# Mutating a minibinder against an Aspergillus P-loop hydrolase

The target was a P-loop containing nucleoside triphosphate hydrolase protein from Aspergillus, possibly a single domain of it, and the binder was a 71-residue miniprotein. Nothing was measured at the bench: the structures were predicted, and each effect was judged by computation.

Target sequence: MIVQVILLSGRSGVGKTTIASEMSEHLKIHGIPHAHIDGDNLDMVYPEEEGPDLLLLNLESMFGNYYRRRGCSRLILSGTAMALEYESIQNTLQAVIQDSLQFPREREPAIDLRGFILTATDNTASERLRKREIGSLLDHHLASGLRMASVLENEVGGWACRISTDGRTVKDIAAQILEQANWV

Starting binder sequence: ESLAERMSRPEDRPEFARMLARFAKSGYPEPGDPDDNGDFSSEAVIERTRRNPAFRAAMEAYARRYFAARR

On one side of the site, the target presented the acidic residues Asp43, Glu50, Asp53 and Glu85. On the other lay a helix carrying Arg147, Met148, Ser150, Val151, Asn154 and Glu155. The binder's helix 2 spanned both sides, while the following loop and helix 3 met the target helix, and helix 4 lay against Glu50 and Gly51.

Each round mutated the reference, meaning the best design up to that point. Mutations always refer to the binder.

## 1. Leu20→Lys and Ala21→Asn

With Leu20→Lys and Ala21→Asn in helix 2, the design ranked far lower and was set aside. Binder Leu20 had grazed target Val151, and Ala21 had rested against target Met148. No reliable pose emerged for the variant, so its contacts were unknown. Polar groups may have been poorly suited to these nonpolar neighbors.

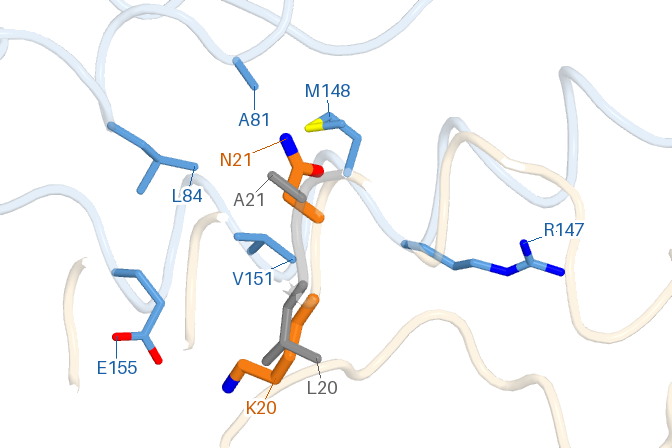
Leu20→Lys and Ala21→Asn are overlaid on the earlier pose near target Met148 and Val151, with old side chains gray, new ones orange and target residues blue. These views use one predicted model apiece and draw its polar contacts as dashes; the text counts only contacts that most of the models share.

## 2. Ala24→Leu, Ser26→Asn and Ser42→Leu

Ala24→Leu, Ser26→Asn and Ser42→Leu improved predicted binding, and all three entered the reference. In helix 2, the longer Leu24 packed against target Met148 as well as Arg147. Ser26 had only brushed target Arg147, whereas Asn26 lay against Glu48 and hydrogen-bonded to the Glu49 backbone.

In helix 3, Leu42 gave up serine's hydrogen bond to target Glu155, and binder Glu43 moved close to that same acid. Binder Lys25 traded packing on target Met148 for a salt bridge to Asp43. The added packing and polar contacts plausibly outweighed the losses, though no single mutation could be credited.

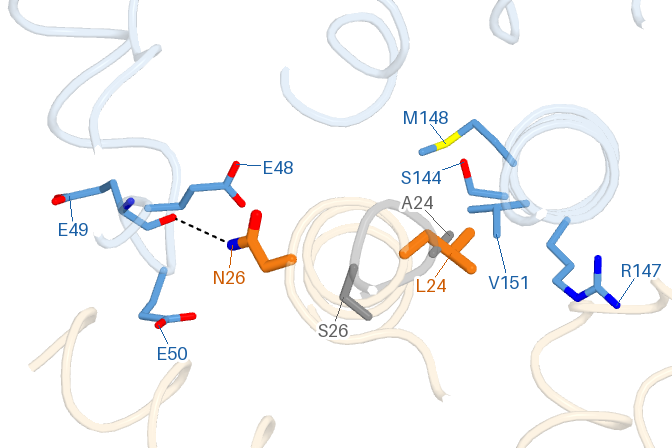
Ala24→Leu and Ser26→Asn are shown with target Glu48, Glu49, Arg147 and Met148.

## 3. Ala21→Gly, Lys25→Phe and Tyr28→Ile

The calculation strongly disfavored Ala21→Gly, Lys25→Phe and Tyr28→Ile, leaving the reference in place. The original residues had supplied, respectively, packing on target Met148, a salt bridge to Asp43, and a hydrogen bond and packing with Arg147. The variant could not be placed with confidence. Phenylalanine cannot form that bridge and glycine tends to destabilize helices, so several causes were possible.

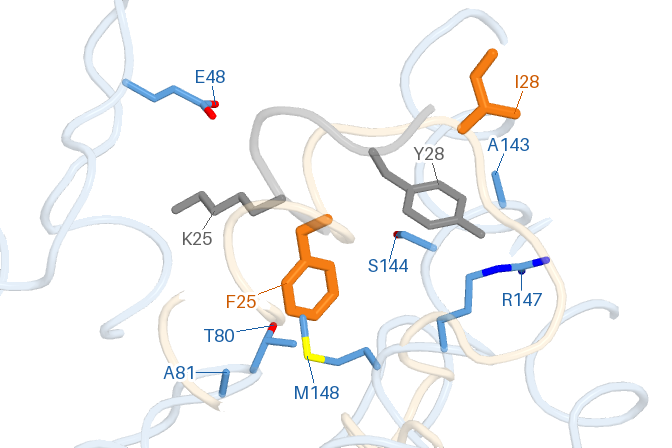
Lys25→Phe and Tyr28→Ile are superimposed on the earlier pose near target Ser144, Arg147 and Met148.

## 4. Ala21→Val and Arg22→His

The helix 2 pair Ala21→Val and Arg22→His ranked worse and was dropped. Val21 reached target Ala81 and Leu84 in addition to Met148. His22 packed on target Gly51 and Pro52 but lacked arginine's salt bridge to Asp43 and hydrogen bond to the Gly51 backbone. Histidine is shorter and mostly neutral, and the extra packing apparently did not repay those losses.

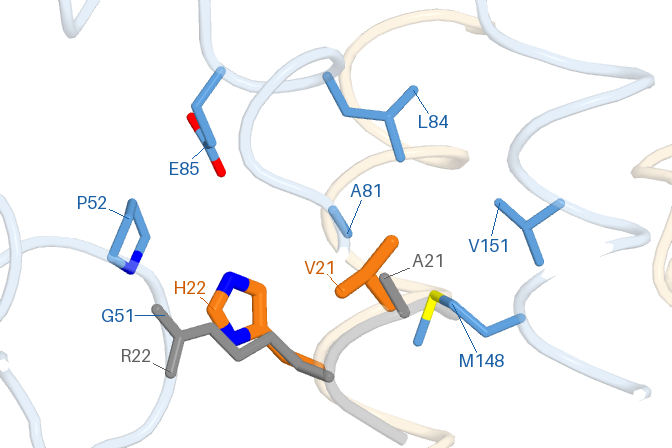
Ala21→Val and Arg22→His appear beside target Gly51, Pro52, Ala81, Leu84 and Met148.

## 5. Arg22→Tyr, Ser41→Lys and Ala69→Ile

Predicted binding fell sharply with Arg22→Tyr, Ser41→Lys and Ala69→Ile, and none was kept. Like histidine, Tyr22 lay on target Gly51 and Pro52 without either of arginine's polar links. In the loop, Lys41 still touched target Asn154, but the backbone hydrogen bond to Ser150 was gone. Ile69 in helix 4 firmed up a marginal contact with target Glu50. Packing again seemed a poor substitute for polar bonds.

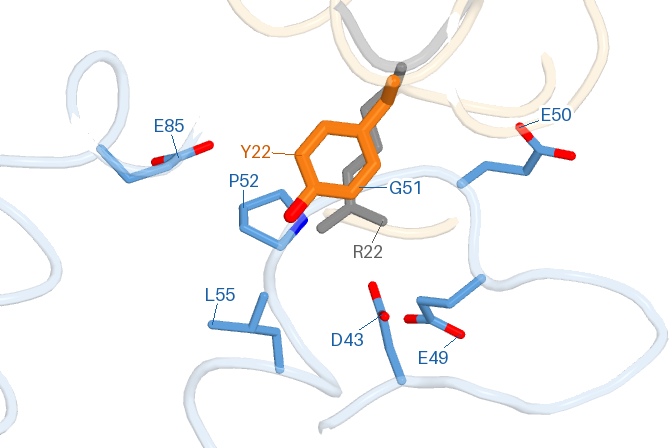
Arg22→Tyr is shown among target Asp43, Gly51 and Pro52.

## 6. Arg22→Leu and Asp39→Thr

Arg22→Leu with Asp39→Thr ranked much lower, so the reference stood. Leu22 offered only packing on target Gly51, while loop position 39 skimmed target Ser150 before and after. Binder Arg18, Asn26 and Ser41 also lost hydrogen bonds, suggesting that the disturbance spread along the interface.

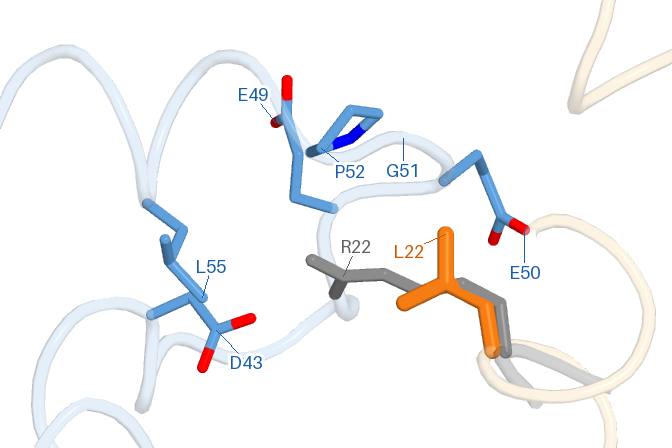
Arg22→Leu is drawn with target Asp43, Glu50 and Gly51.

## 7. Ala21→Gly and Arg65→Tyr

The combination of Ala21→Gly and Arg65→Tyr was heavily disfavored and discarded. Without a methyl group, position 21 made only glancing contact with target Ala81, Leu84 and Met148. Tyr65 in helix 4 kept the packing on target Glu50 but not the salt bridge. Binder Arg22 gained backbone partners while Arg18 and Asn26 lost theirs, perhaps because helix 2 sat differently.

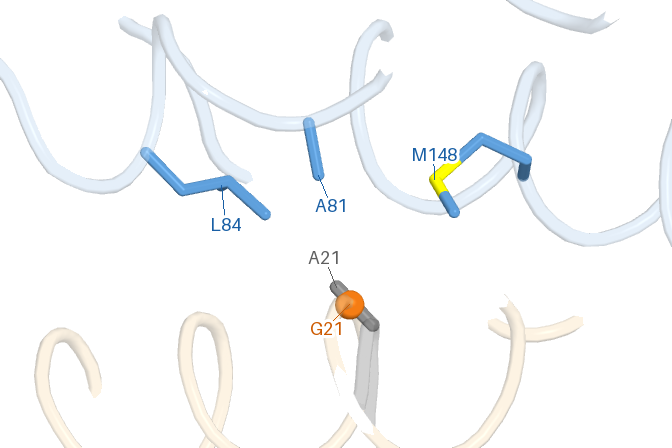
Ala21→Gly faces target Ala81, Leu84 and Met148.

## 8. Arg18→Met and Arg65→Gln

Arg18→Met and Arg65→Gln greatly reduced predicted binding and were not adopted. Met18 in helix 2 preserved packing on target Leu84 and Glu85, but could neither bridge to Glu85 nor hydrogen-bond to the Leu84 backbone. Gln65 scarcely reached target Glu50. Two positive charges had left an acidic surface together, so their separate costs were unresolved.

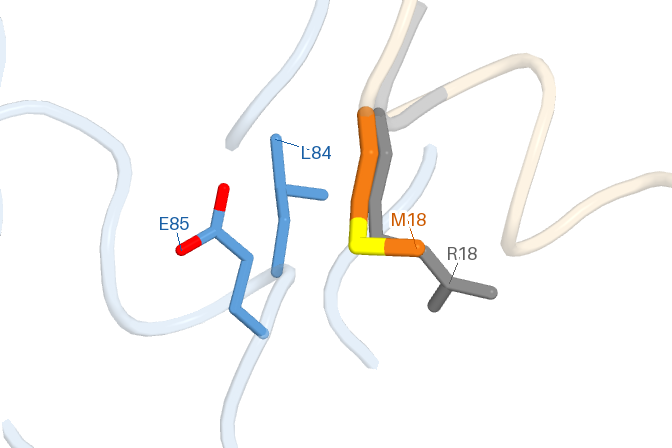
Arg18→Met is shown against target Leu84 and Glu85.

## 9. Ala17→Ser and Arg70→Thr

The design carrying Ala17→Ser and Arg70→Thr ranked lower and went no further. Ser17 in helix 2 added a hydrogen bond to its packing on target Glu155. In helix 4, the short Thr70 largely withdrew from target Pro52, and binder Phe40 lost its packing on target Val151. An added hydrogen bond can be worth little when water already satisfies both partners.

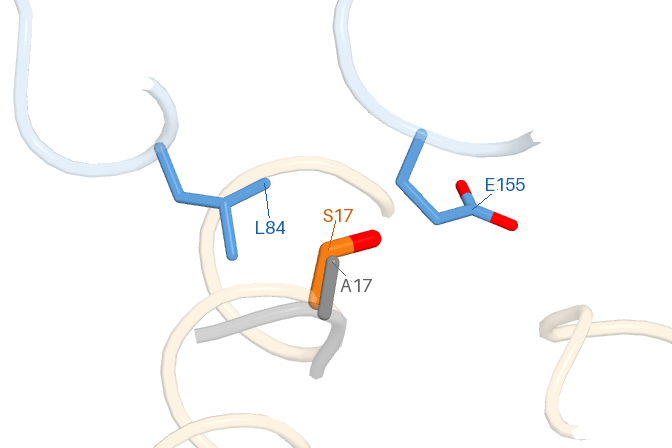
Ala17→Ser appears with target Leu84 and Glu155.

## 10. Tyr62→His and Tyr66→Asn

Tyr62→His and Tyr66→Asn, both in helix 4, ranked worse than the reference, which was retained. His62 kept a hydrogen bond to target Glu50 but lost the packing and the bond to its backbone. Asn66 hardly touched target Glu50 and Gly51, which tyrosine had covered. Binder Arg22 also switched its salt bridge from target Asp43 to Glu85. The two large rings probably helped seat the binder on this loop.

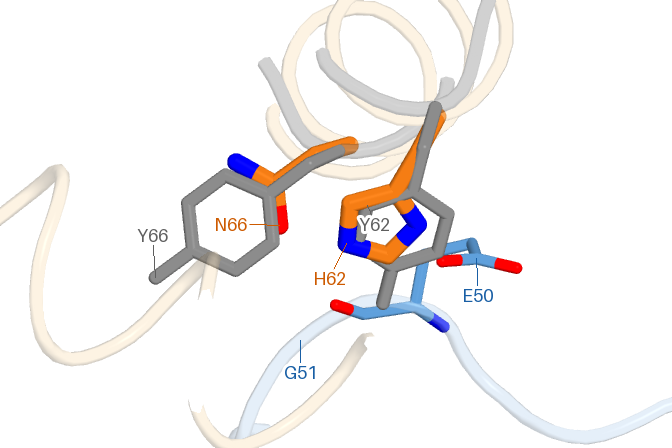
Tyr62→His and Tyr66→Asn are drawn beside target Glu50 and Gly51.

## 11. Arg22→Lys and Lys25→Val

Arg22→Lys together with Lys25→Val ranked far worse and was abandoned. Both original residues had formed salt bridges to target Asp43, and the variant yielded no dependable pose. Lysine keeps the charge but has less reach and fewer hydrogen-bond donors than arginine. Valine, uncharged and a poor helix former, could equally have been responsible.

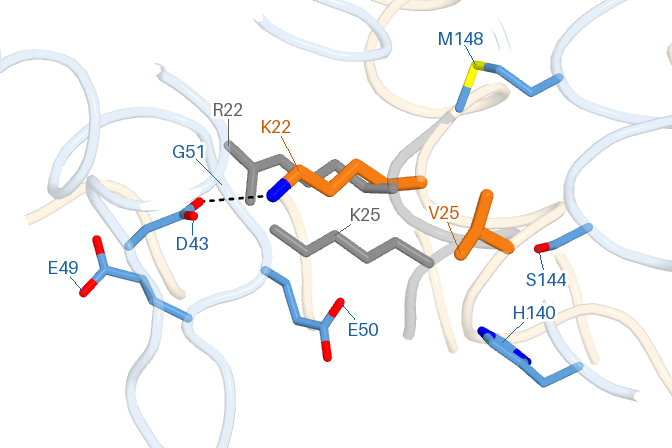
Arg22→Lys and Lys25→Val are shown near target Asp43, Gly51 and Met148.

## 12. Tyr28→Gln and Glu30→Tyr

The loop mutations Tyr28→Gln and Glu30→Tyr were favored by the calculation and carried forward. Tyr28 had packed on and hydrogen-bonded to target Arg147, while Glu30 had no lasting partner. Afterward Gln28 was free and Tyr30 made the hydrogen bond. Binder Arg22 also gained a bond to the target's Glu49 backbone. Position 30 may have offered a better approach to Arg147, but the contacts did not clearly explain the gain.

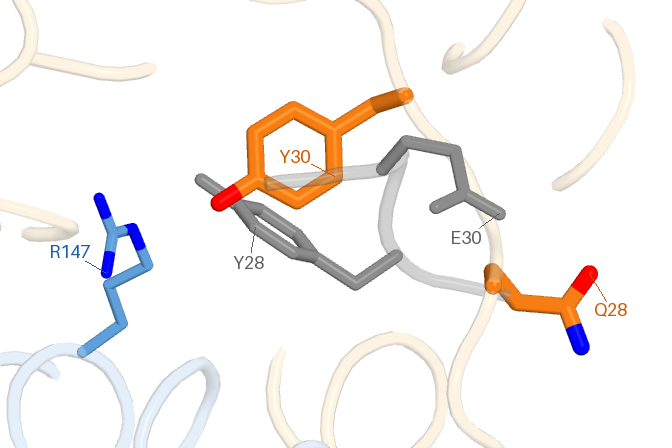
Tyr28→Gln and Glu30→Tyr appear with target Arg147.

## 13. Gly32→Asp and Glu43→Asp

With Gly32→Asp and Glu43→Asp the design ranked higher, becoming the new reference. Loop position 32 had no stable target contact in either form. In helix 3, binder Glu43 had sat near the like-charged target Glu155, and the shorter aspartate no longer did. Relief of that repulsion was a plausible cause, although an effect of Asp32 could not be excluded. The gain came despite lost hydrogen bonds to target Glu49 and Ser150.

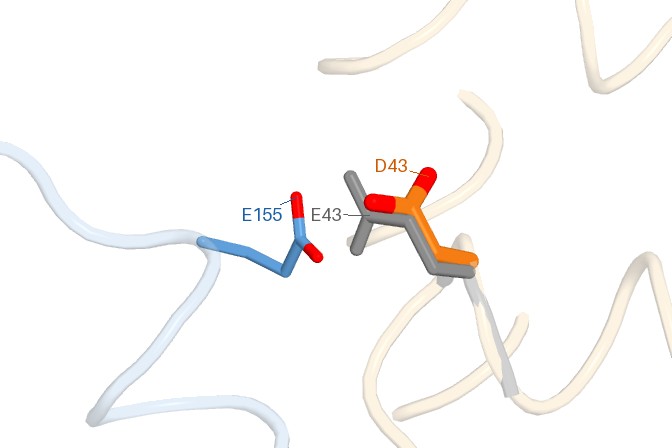
The binder's Glu43→Asp is shown with target Glu155.

## 14. Leu20→Phe and Leu24→Met

Leu20→Phe and Leu24→Met reduced predicted binding, so both leucines stayed. Phe20 packed on target Arg147 and Val151, where leucine had made little contact, and Met24 kept its predecessor's partners, Arg147 and Met148. However, target Arg147 lost its hydrogen bond to binder Tyr30 and its salt bridge to binder Asp36. The added bulk may have nudged it away from them.

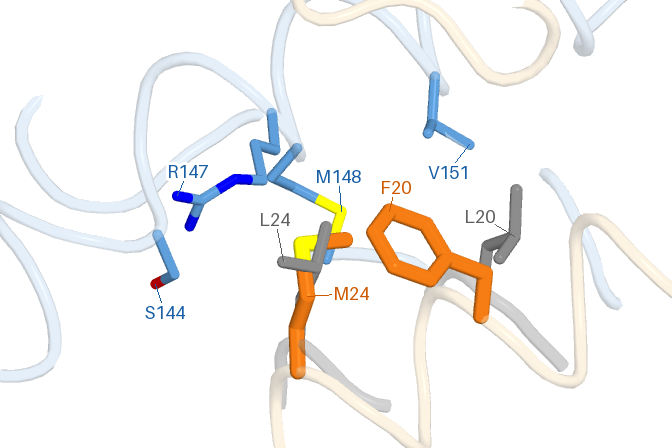
Leu20→Phe and Leu24→Met are drawn against target Arg147, Met148 and Val151.

## 15. Arg22→Tyr and Leu24→Ala

The ranking dropped steeply for Arg22→Tyr with Leu24→Ala, and the reference held. Tyr22 again packed on target Gly51 and Pro52 at the expense of the Asp43 bridge and the Gly51 hydrogen bond. Ala24 still touched target Arg147 and Met148, with less surface to offer. Binder Arg18, Asn26 and Arg65 lost polar contacts too, consistent with Arg22 helping to position its neighbors.

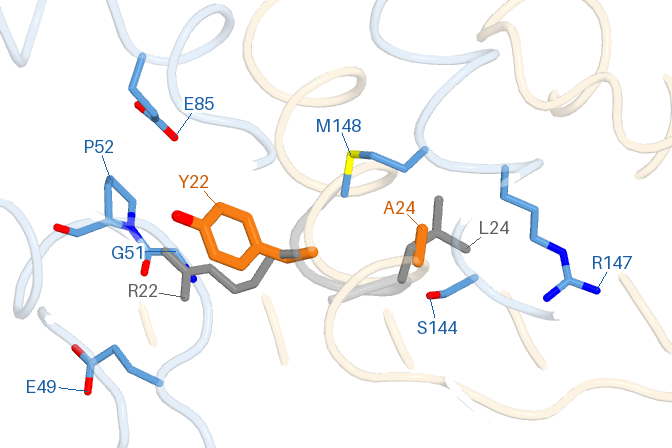
Arg22→Tyr and Leu24→Ala are shown with target Gly51, Pro52, Arg147 and Met148.

## 16. Arg18→Tyr and Asp39→Gln

Arg18→Tyr and Asp39→Gln were disfavored, and neither was retained. Tyr18 spread across target Pro52, Ala81, Leu84 and Glu85 but forfeited the Glu85 salt bridge and the Leu84 backbone bond. Binder Arg22 let go of target Gly51, while position 39 remained at the fringe of target Ser150. The wider packing apparently fell short of replacing arginine's polar contacts.

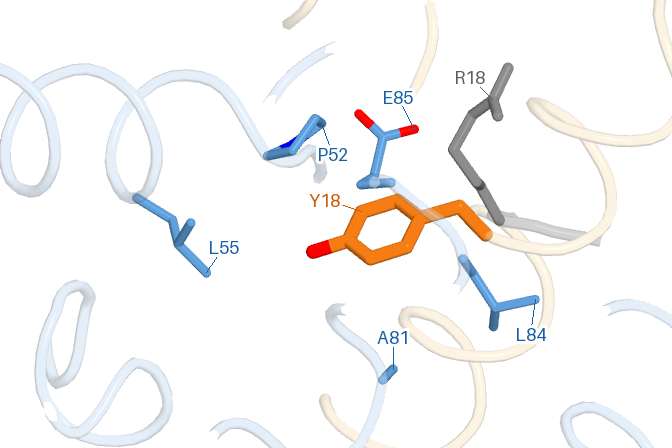
Arg18→Tyr appears among target Pro52, Ala81, Leu84 and Glu85.

## 17. Ser41→Gly and Arg65→Leu

Predicted binding was essentially unchanged by Ser41→Gly and Arg65→Leu, so the reference was kept. Gly41 only skimmed target Asn154, where serine had packed, and Leu65 lost the salt bridge to target Glu50. Binder Arg22 picked up the target's Glu49 backbone and Leu24 reached Ser144, which may have compensated. The Arg65 bridge thus looked dispensable here, hinting that the mutations at positions 21 and 18 mattered more in rounds 7 and 8.

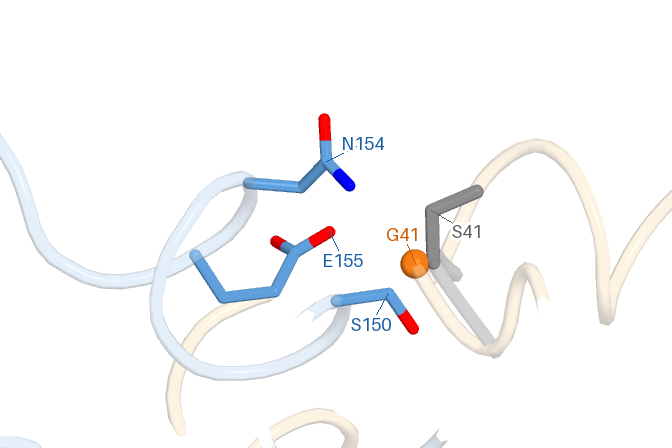
Ser41→Gly is drawn beside target Ser150, Asn154 and Glu155.

## 18. Arg18→Glu and Phe40→His

A large fall in rank followed Arg18→Glu and Phe40→His, and the variant was rejected. Glu18 still packed on target Leu84 and Glu85, but now set a negative charge beside Glu85. In the loop, His40 touched target Leu146 and Arg147, losing phenylalanine's packing on Val151 and its backbone bond to Ser150. Both charge repulsion and poorer nonpolar coverage probably contributed.

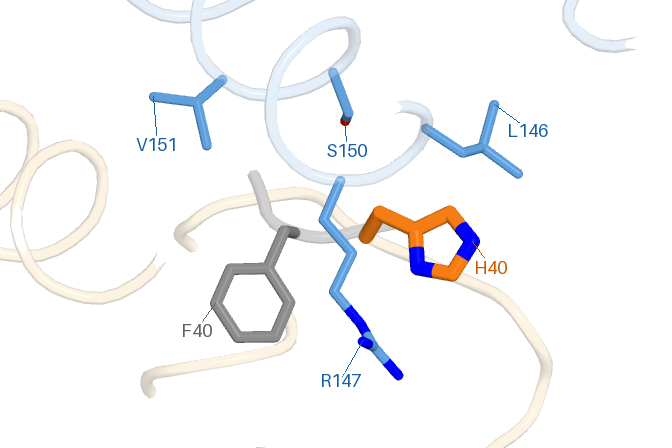
Phe40→His is shown with target Leu146, Arg147, Ser150 and Val151.

## The final design and what the target wants

The best design came from round 13. It combined Ala24→Leu, Ser26→Asn, Tyr28→Gln, Glu30→Tyr, Gly32→Asp, Ser42→Leu and Glu43→Asp, and ranked far higher than the start, with a confidently predicted interface.

Final binder sequence: ESLAERMSRPEDRPEFARMLARFLKNGQPYPDDPDDNGDFSLDAVIERTRRNPAFRAAMEAYARRYFAARR

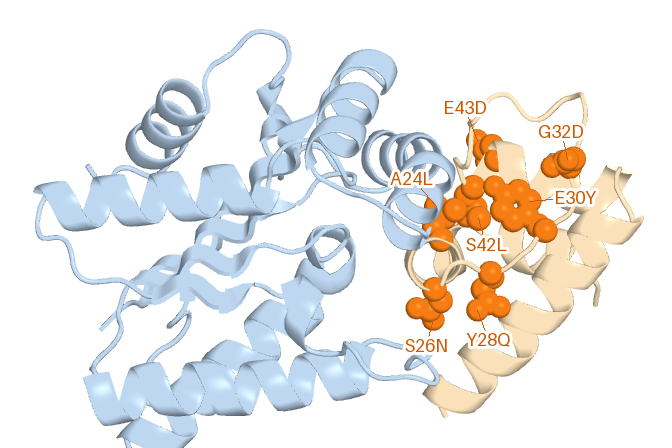
The final complex has the target in pale blue, the binder in pale orange, and side chains that differ from the start as orange spheres.

Because mutations always came in groups, the preferences at single positions were inferences. On the acidic side, the predictions favored long, positive side chains from helix 2: Arg18 for target Glu85 and the Leu84 backbone, Arg22 for Asp43 and the Gly51 backbone, and Lys25 for Asp43. Every variant that replaced one of these ranked lower. The target's Glu48 to Glu50 stretch suited binder Asn26 and the rings of Tyr62 and Tyr66, whereas Arg65 appeared replaceable.

Against the target helix, the predictions favored closely fitted nonpolar residues: binder Ala21 and Leu24 on Met148, and Phe40 on Arg147 and Val151. Binder Tyr30 and Asp36 gave target Arg147 its polar partners. The changes to avoid, by these calculations, were acids close to target Glu85 or Glu155, glycine or larger residues at binder position 21, and extra packing gained at the cost of the polar bonds around Arg18, Arg22 or target Arg147.